Replacements in a nanobody against Staphylococcus aureus acylphosphatase

A phenylalanine, set beside a tyrosine on a helix, is the most distinctive residue of this site on Staphylococcus aureus acylphosphatase.

Target sequence: MRHIHLQVFGRVQGVGFRYFTQRIAMNYNIVGTVQNVDDYVEIYAQGDDADIERFIQGVIEGASPASNVTSHQLEELELNQKLSDFRSI

Starting nanobody: QVQLQESGGGLVQAGGSLRLSCAASGFISSDSFVGWYRQAPGKEREFVAAIEGDRILPYADSVKGRFTISRDNAKNTVYLQMNSLKPEDTAVYYCAAFVFGRYGPSHYWGQGTQVTVSS

The two are predicted to dock like this:
């Protein structure tokens, strides 16, 4: 079980990125949030080790077809037992 | 391999309507997303609408209330009904499909169809 903070940069806003990130999270049983912040997308995600890795790869490879992720920042966090769904905010 | 072909684009006066079609060849399961993107001159490609099975995702704010996405599974075709067209809707409209797999989505694109809305 891992909890992460992921920031993605590039052409990631106005391209359906948050909606498809949420869809990827549902596919891999990930809980957390996705949000537009300034010119990047901020993600908090928690799930099983294998599922988190699949989620990260799906997001950084471009969550939506028109997106282009040019860089990202990844940080490990302490587990949060209060997380229960994946929300776009 | 999925291949997507758009049709239904053209020149239309403001306030008019067009219906775009996205015909898929190859296998597209009911779990696949199929959606519409558009790219206006000098702008980046943007999301318009998408459908997964019978579930319609939220439309882009700029088209909500005017555009409707639908699917005909018997014809393996997704439609975008565009009403109350505005000059700002002028763009190349692309159909895209996603297949969610073990290591993330696989993306497929059509070649696009031009929509031009004159004032």

Every structure here is predicted, and every binding outcome is inferred from those structures rather than measured. Numbering runs sequentially along each chain, without an antibody scheme. Replacements are always in the binder, and each trial modifies the incumbent, the best design so far. The starting design has no reliable pose on the target.

1. The variant with Glu52Ser in CDR2 and Val99Glu in CDR3 is predicted to bind as poorly as the incumbent. Neither design settles into a credible pose, so there are no contacts to interpret. The starting design stays.

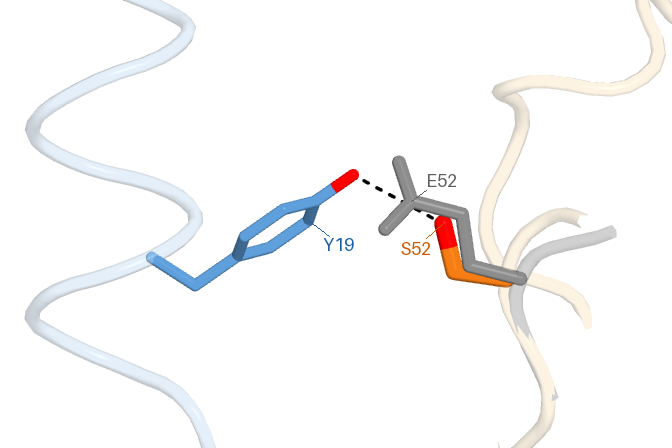
Glu52Ser near target Tyr19, with the old binder laid onto the new pose, the old side chain gray, the new one orange and the target blue. Throughout, dashed lines are the polar contacts of just the one model drawn; the text counts only contacts that most of the models share.

2. Asp31Thr in CDR1, Glu52Ser in CDR2 and Phe98Gln in CDR3 are together predicted to strengthen binding greatly. A defined pose appears, with binder Gln98 resting against target Phe20 and hydrogen-bonding to the backbone of target Ala63. Target Arg23 forms a backbone hydrogen bond with binder Thr31 and grazes binder Ser52. An amide can bond to a loop backbone as a phenyl ring cannot, though its contribution is not isolated. All three replacements carry forward.

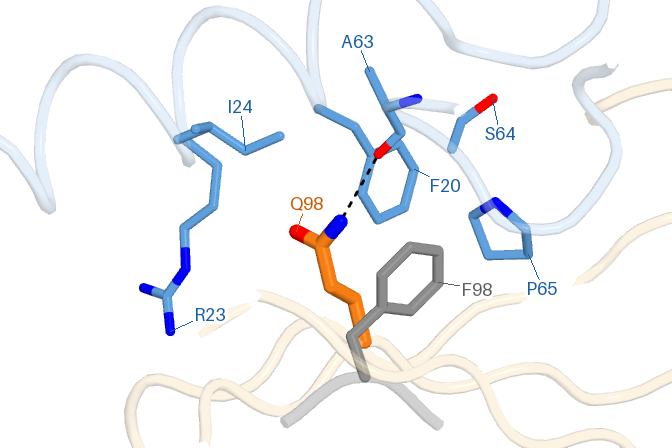
Phe98Gln among target Phe20, Arg23, Ile24 and Ala63.

3. For Phe33Tyr in CDR1 with Ala97Tyr and Phe100Lys in CDR3, the prediction is far looser binding. The pose becomes unreliable. In the incumbent, Phe33 lies against target Phe20, and Phe100 covers target Arg23, Ile24 and Asn27. A lysine beside that arginine may be repelled, and the tyrosines may not fit.

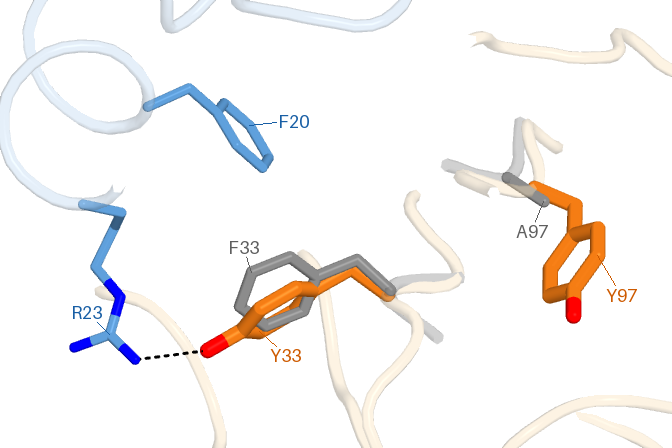
Phe33Tyr and Ala97Tyr near target Phe20 and Arg23, with the old binder laid onto the new pose.

4. The binder receives Phe33Asp, Phe100Gln and, late in CDR3, His107Ile, and the computed outcome is a steep decline. Again no dependable pose remains. Both phenyl rings on the target helix give way to polar groups, and the histidine that lies against target Ser64 and Pro65 is removed. Disturbing so much packing at once probably unseats the binder.

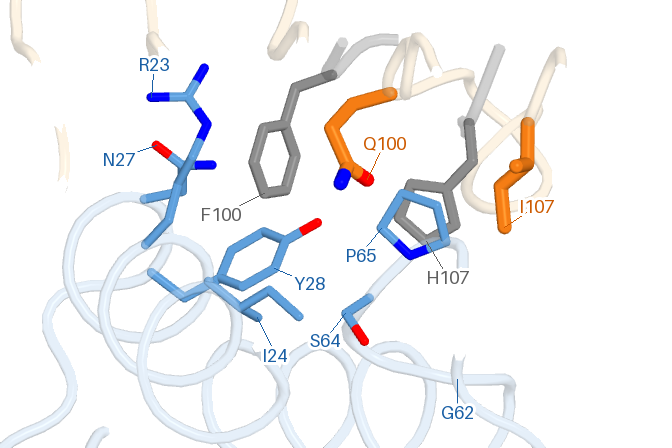
His107Ile and Phe100Gln with target Arg23, Ile24, Asn27, Ser64 and Pro65.

5. With Arg55Leu, Ile56Ser and Pro58Asp in CDR2, the modelled complex seems about as tightly bound. Binder Ser56 gains a backbone hydrogen bond with target Tyr19 and a hydrogen bond to target Arg23, while binder Asp58 meets Tyr19 as the proline does. Target Arg23 also gains a salt bridge with binder Asp54 but loses its bond to binder Thr31. These exchanges may cancel, and the incumbent stays.

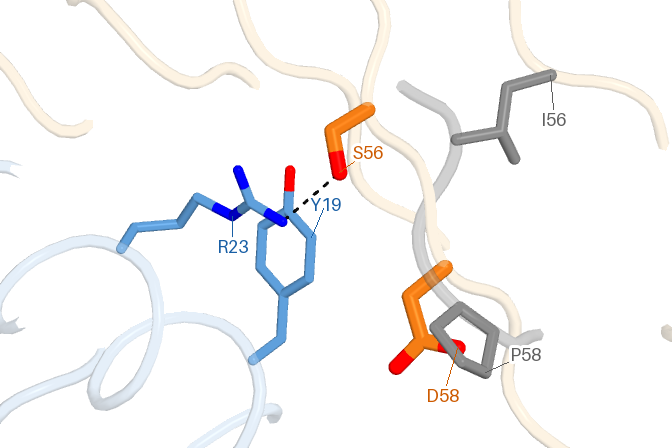
Pro58Asp and Ile56Ser beside target Tyr19 and Arg23.

6. The Gln98Glu and Phe100Ile variant's predicted grip is looser than before. Binder Glu98 keeps its contact with target Phe20 but loses the bond to target Ala63. Binder Ile100 touches target Ile24, Asn27 and Tyr28, leaving Arg23. A carboxylate may be costly to bury beside an aromatic ring, although either replacement could be responsible.

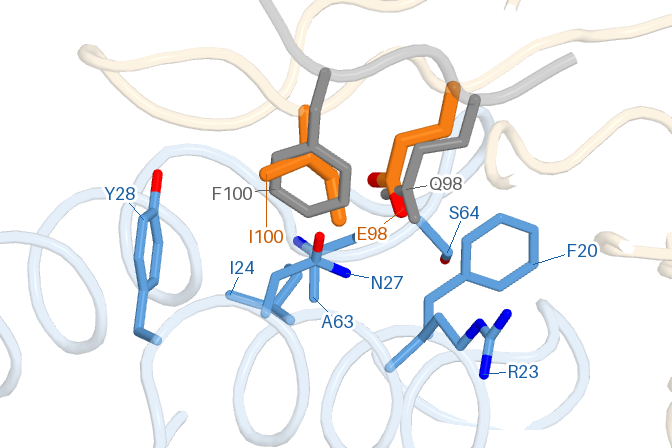
Phe100Ile and Gln98Glu with target Phe20, Ile24, Asn27, Tyr28 and Ala63.

7. The variant with Ile56Ser, Pro58Asp, Phe100Ile and Gly101Thr parallels the incumbent in predicted binding. Binder Ser56 again bonds to target Tyr19 and Arg23. In CDR3, Ile100 shifts from target Arg23 toward Tyr28, and binder Thr101 adds a backbone hydrogen bond with that tyrosine. Binder Thr31 loses its bond to target Arg23. The new contacts bring no net gain, and nothing is kept.

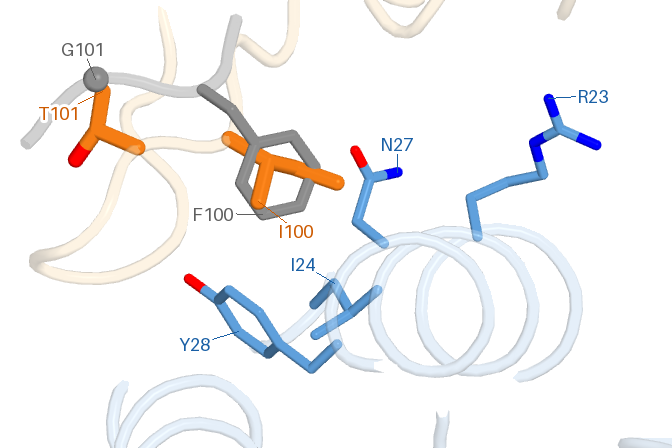
Phe100Ile and Gly101Thr beside target Arg23, Ile24, Asn27 and Tyr28.

8. Ile28Thr in CDR1, paired with Phe100Ile, is predicted to weaken binding. Binder position 28 has no lasting target contact in either form, and binder Ile100 keeps the ring's partners while adding target Tyr28. Farther off, binder framework residue Tyr37 loses target Val15, and binder Phe47 loses target Gly14 and Gly16. Slipping from this loop may explain the decline.

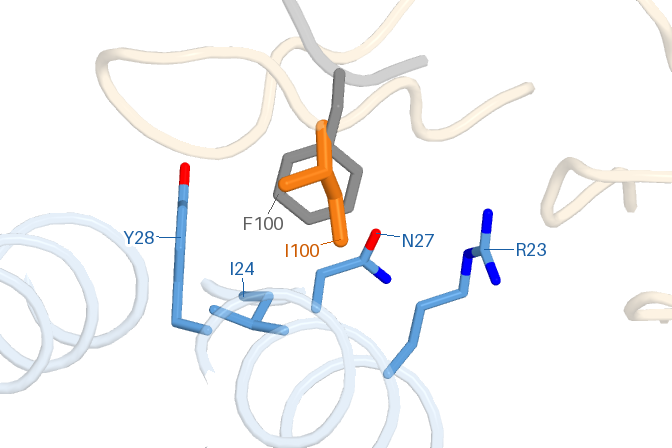
Phe100Ile against target Arg23, Ile24, Asn27 and Tyr28.

9. For Phe33Thr, Leu57Thr, Phe100Ile and Arg102Ser, spread over all three CDRs, the prediction is far tighter binding. Binder Thr33 reaches target Tyr19 as well as Phe20. Binder Thr57 lets go of that tyrosine, while binder Ala50 now packs against it and Ser52 hydrogen-bonds to it. Binder Ile100 adds target Tyr28, and binder Ser102 brushes target Tyr28 and Arg54. A smaller residue at binder position 33 may let the helix sit closer, though the trial does not isolate it. All four replacements carry forward.

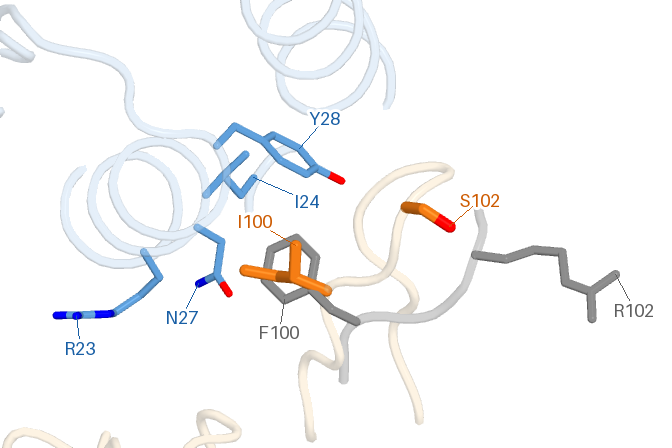
Phe100Ile and Arg102Ser with target Arg23, Ile24, Asn27 and Tyr28.

10. The binder takes Asp54Tyr in CDR2 with Tyr103Val and Gly104Phe in CDR3, and computed binding is essentially unchanged. Binder position 54 trades a salt bridge with target Arg23 for packing against Arg23 and Met26. Position 104 trades a backbone hydrogen bond with target Tyr28 for packing against target Gln57 and Glu61, and position 103 remains marginal. Aromatic surface apparently just offsets the polar bonds lost, and the incumbent stays.

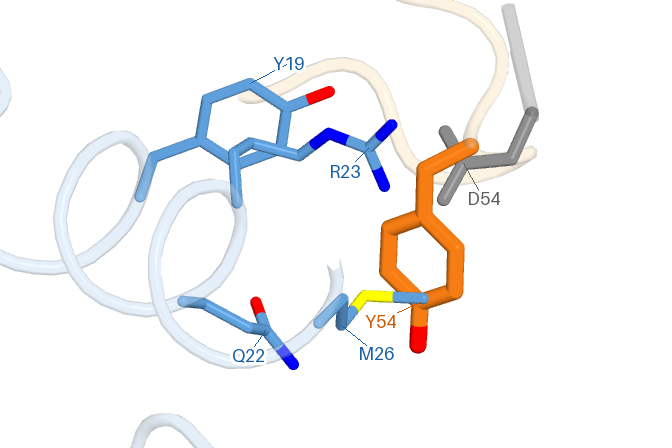
Asp54Tyr near target Tyr19, Gln22, Arg23 and Met26.

11. With Ala50Val in CDR2 and Ser102Leu in CDR3, the modelled complex seems more loosely bound. Binder position 50 moves from target Tyr19 to Phe20, and the tyrosine also loses its packing with binder Thr33 and its backbone bond with binder Ser52. Binder Leu102 gains a backbone bond with target Arg54, but binder Arg55 approaches the like-charged target Arg23. Valine may be too bulky for a close fit against the helix.

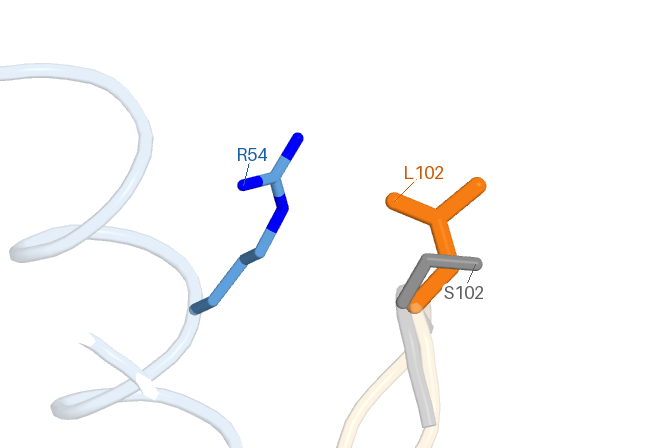
Ser102Leu beside target Arg54.

12. The Pro58Asp and Gly104Arg variant's predicted grip is slightly tighter than before. Binder Arg104 forms a salt bridge with target Glu61 in place of the glycine's backbone bond with target Tyr28, and binder Asp58 keeps the contact with target Tyr19. The charge pair may supply the small gain, since Pro58Asp has so far appeared only in neutral combinations. Both replacements carry forward.

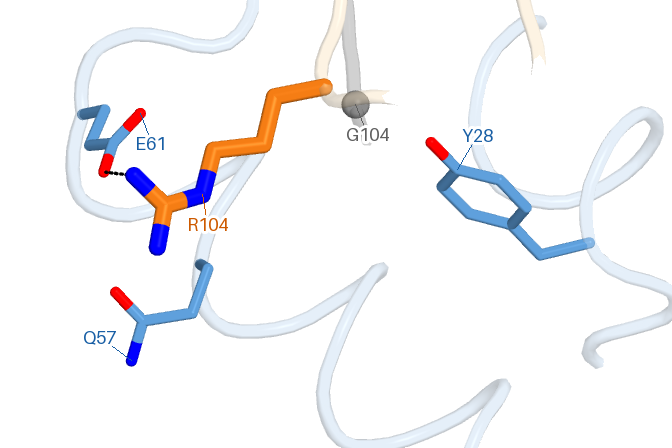
Gly104Arg with target Tyr28, Gln57 and Glu61.

13. The variant with Gly101Thr and Pro105Val, both in CDR3, slightly outperforms the incumbent in predicted binding. Binder Thr101 turns a glancing contact into a backbone hydrogen bond with target Tyr28, and binder Val105 covers target Ile24 and Gly58 as the proline does. Binder His107 gains a bond to the backbone of target Ala63, while the salt bridge from binder Arg104 disappears. The loop may simply seat a little better. Both replacements are kept.

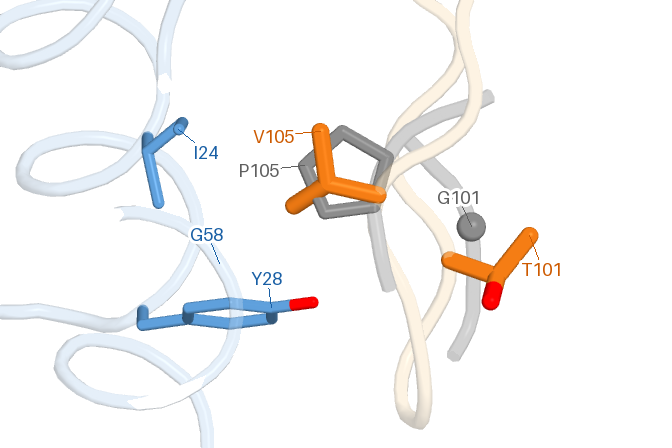
Pro105Val and Gly101Thr beside target Ile24, Tyr28 and Gly58.

14. Ser32Ala and Thr33Val in CDR1, with Arg55Gly and Ile56Ser in CDR2, are predicted to leave binding about the same. Binder Val33 meets target Tyr19, Phe20 and Arg23 just as threonine does, suggesting that shape matters more here than the hydroxyl. Binder Ser56 adds a hydrogen bond to target Tyr19, while binder positions 32 and 55 stay off the interface. The incumbent stands.

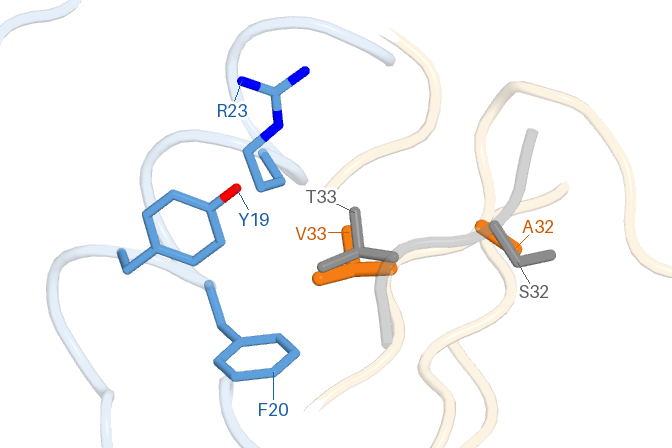
Thr33Val and Ser32Ala near target Tyr19, Phe20 and Arg23.

15. For Thr33Asn with Ala50Tyr, the prediction is far looser binding. Binder Asn33 hydrogen-bonds to target Arg23 but leaves target Tyr19, and binder Tyr50 extends its packing to the same arginine. Binder Ser52 and Ile56 lose their backbone bonds with target Tyr19, and binder Tyr37 loses target Pro65. As in trial 11, extra bulk at position 50 may wedge the surfaces apart, though the asparagine could share the blame.

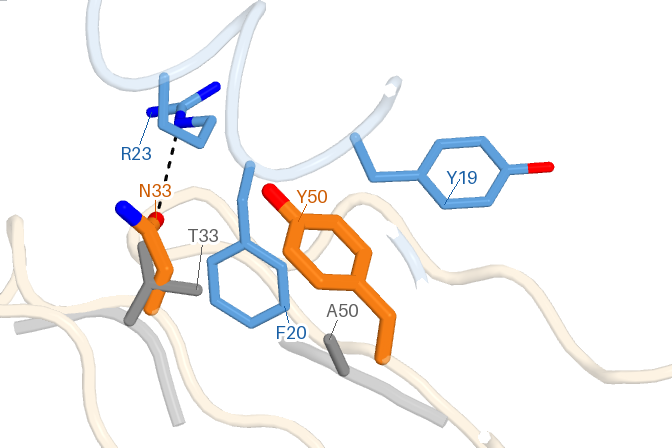
Thr33Asn and Ala50Tyr with target Tyr19, Phe20 and Arg23.

16. The binder receives Ile28Thr, Arg55Gly, Ile56Ser and Tyr103Ser, and the computed outcome is no real change. Binder positions 28 and 55 make no persistent contact, and position 103 only skims target Tyr28 and Arg54 with either side chain, which probably explains the tolerance. New hydrogen bonds from binder Ser52 and Ser56 to target Tyr19 bring no evident benefit. None of the replacements is kept.

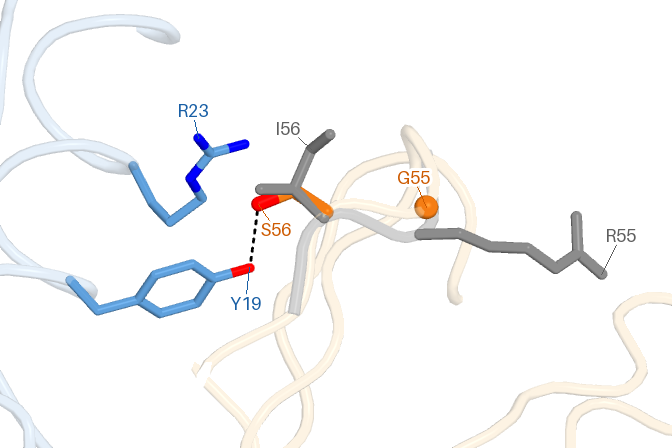
Ile56Ser and Arg55Gly near target Tyr19 and Arg23.

17. With Gln98Met and Arg104Gly, the modelled complex seems just as tightly bound. Binder Met98 gives up the bond to target Ala63 but spreads over target Phe20, Arg23 and Ile24, so hydrophobic packing may substitute for it. Binder position 104 only grazes target Tyr28 either way, suggesting that its arginine now matters little. The incumbent stays.

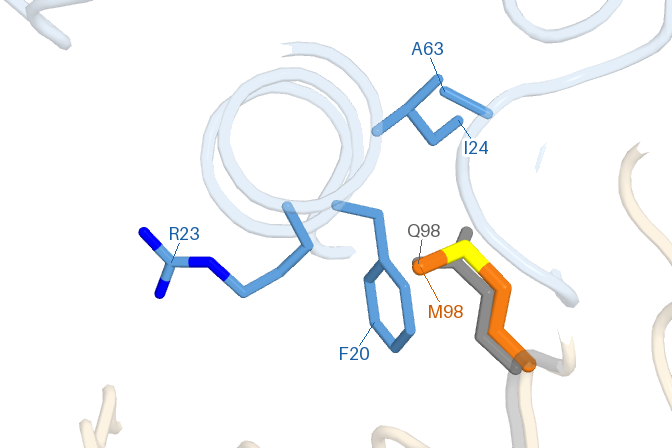
Gln98Met among target Phe20, Arg23, Ile24 and Ala63.

18. The Arg55Leu and Ile56Ser variant's predicted grip is no tighter or looser than before. Binder position 55 remains without a steady partner, and position 56 keeps its backbone bond with target Tyr19, which seems indifferent to the side chain. Binder Asp54 gains a salt bridge with target Arg23 as binder His107 loses its bond to target Ala63, perhaps an even trade. Neither replacement is kept.

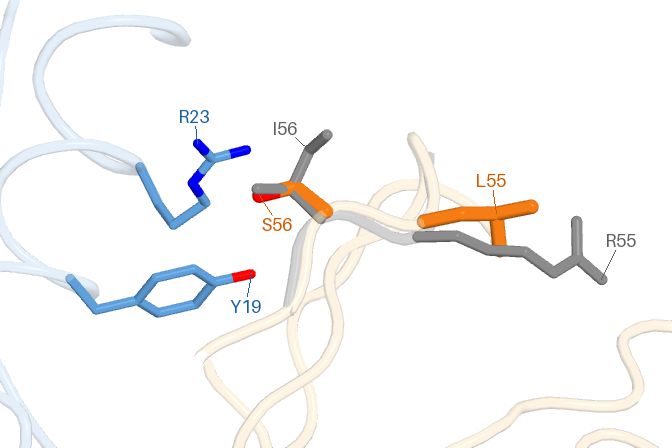
Ile56Ser and Arg55Leu near target Tyr19 and Arg23.

19. The variant with Ile56Tyr, Gln98Leu and His107Trp underperforms the incumbent by a wide margin in predicted binding. Binder Leu98 stays against target Phe20 but loses the bond to target Ala63, without methionine's wider reach. Binder Tyr56 adds packing against target Tyr19 and Arg23, and binder Trp107 keeps the histidine's partners while adding target Gly62. Contacts mostly grow, so they do not explain so large a decline.

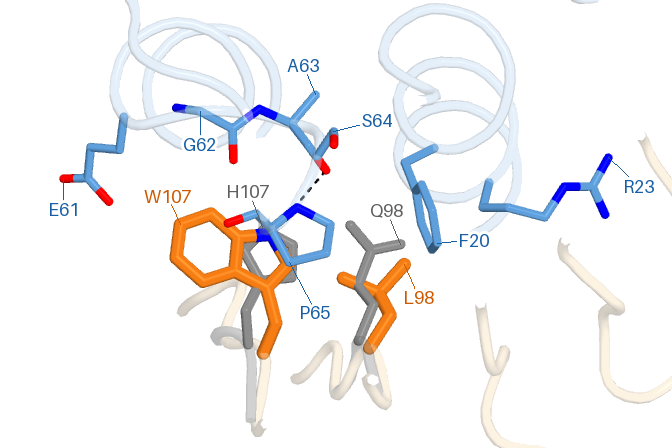
His107Trp and Gln98Leu with target Phe20, Gly62, Ala63, Ser64 and Pro65.

The best design overall is the incumbent from trial 13, which has a confidently modelled interface and is predicted to bind far better than the start. It carries Asp31Thr, Phe33Thr, Glu52Ser, Leu57Thr, Pro58Asp, Phe98Gln, Phe100Ile, Gly101Thr, Arg102Ser, Gly104Arg and Pro105Val.

Final sequence: QVQLQESGGGLVQAGGSLRLSCAASGFISSTSTVGWYRQAPGKEREFVAAISGDRITDYADSVKGRFTISRDNAKNTVYLQMNSLKPEDTAVYYCAAQVITSYRVSHYWGQGTQVTVSS

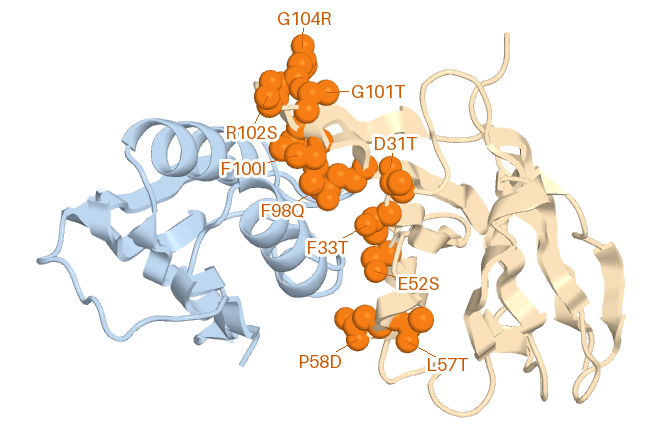
The whole final complex, with the target pale blue, the binder pale orange and side chains that differ from the start as orange spheres.

The predictions favor a binder that meets target Tyr19 and Phe20 with compact side chains: threonine or valine at binder position 33, alanine at 50 and serine at 52, supported by backbone hydrogen bonds in CDR2. At binder position 98 they favor an uncharged, flexible residue, either glutamine reaching the backbone of target Ala63 or methionine packing along the helix.

Farther along that helix, hydrophobic binder residues at 100 and 105 cover target Ile24 and its surroundings, although isoleucine at 100 is not shown to beat phenylalanine by itself. Binder Thr101 and Ser102 add backbone bonds with target Tyr28 and Arg54, and binder His107 lies along target Ala63 to Pro65. The binder's framework also carries the modelled interface: Tyr37 and Phe47 hold the loop around target Val15, Trp109 covers target Pro65 and Ala66, and Glu44 pairs with target Arg11.

The predictions disfavor combinations that enlarge binder position 50, put charge at 33, 98 or 100, or replace His107, though none of these changes is tested alone. Binder positions 55 and 103 appear tolerant, and extra contacts around the edge of the site often leave predicted binding where it was.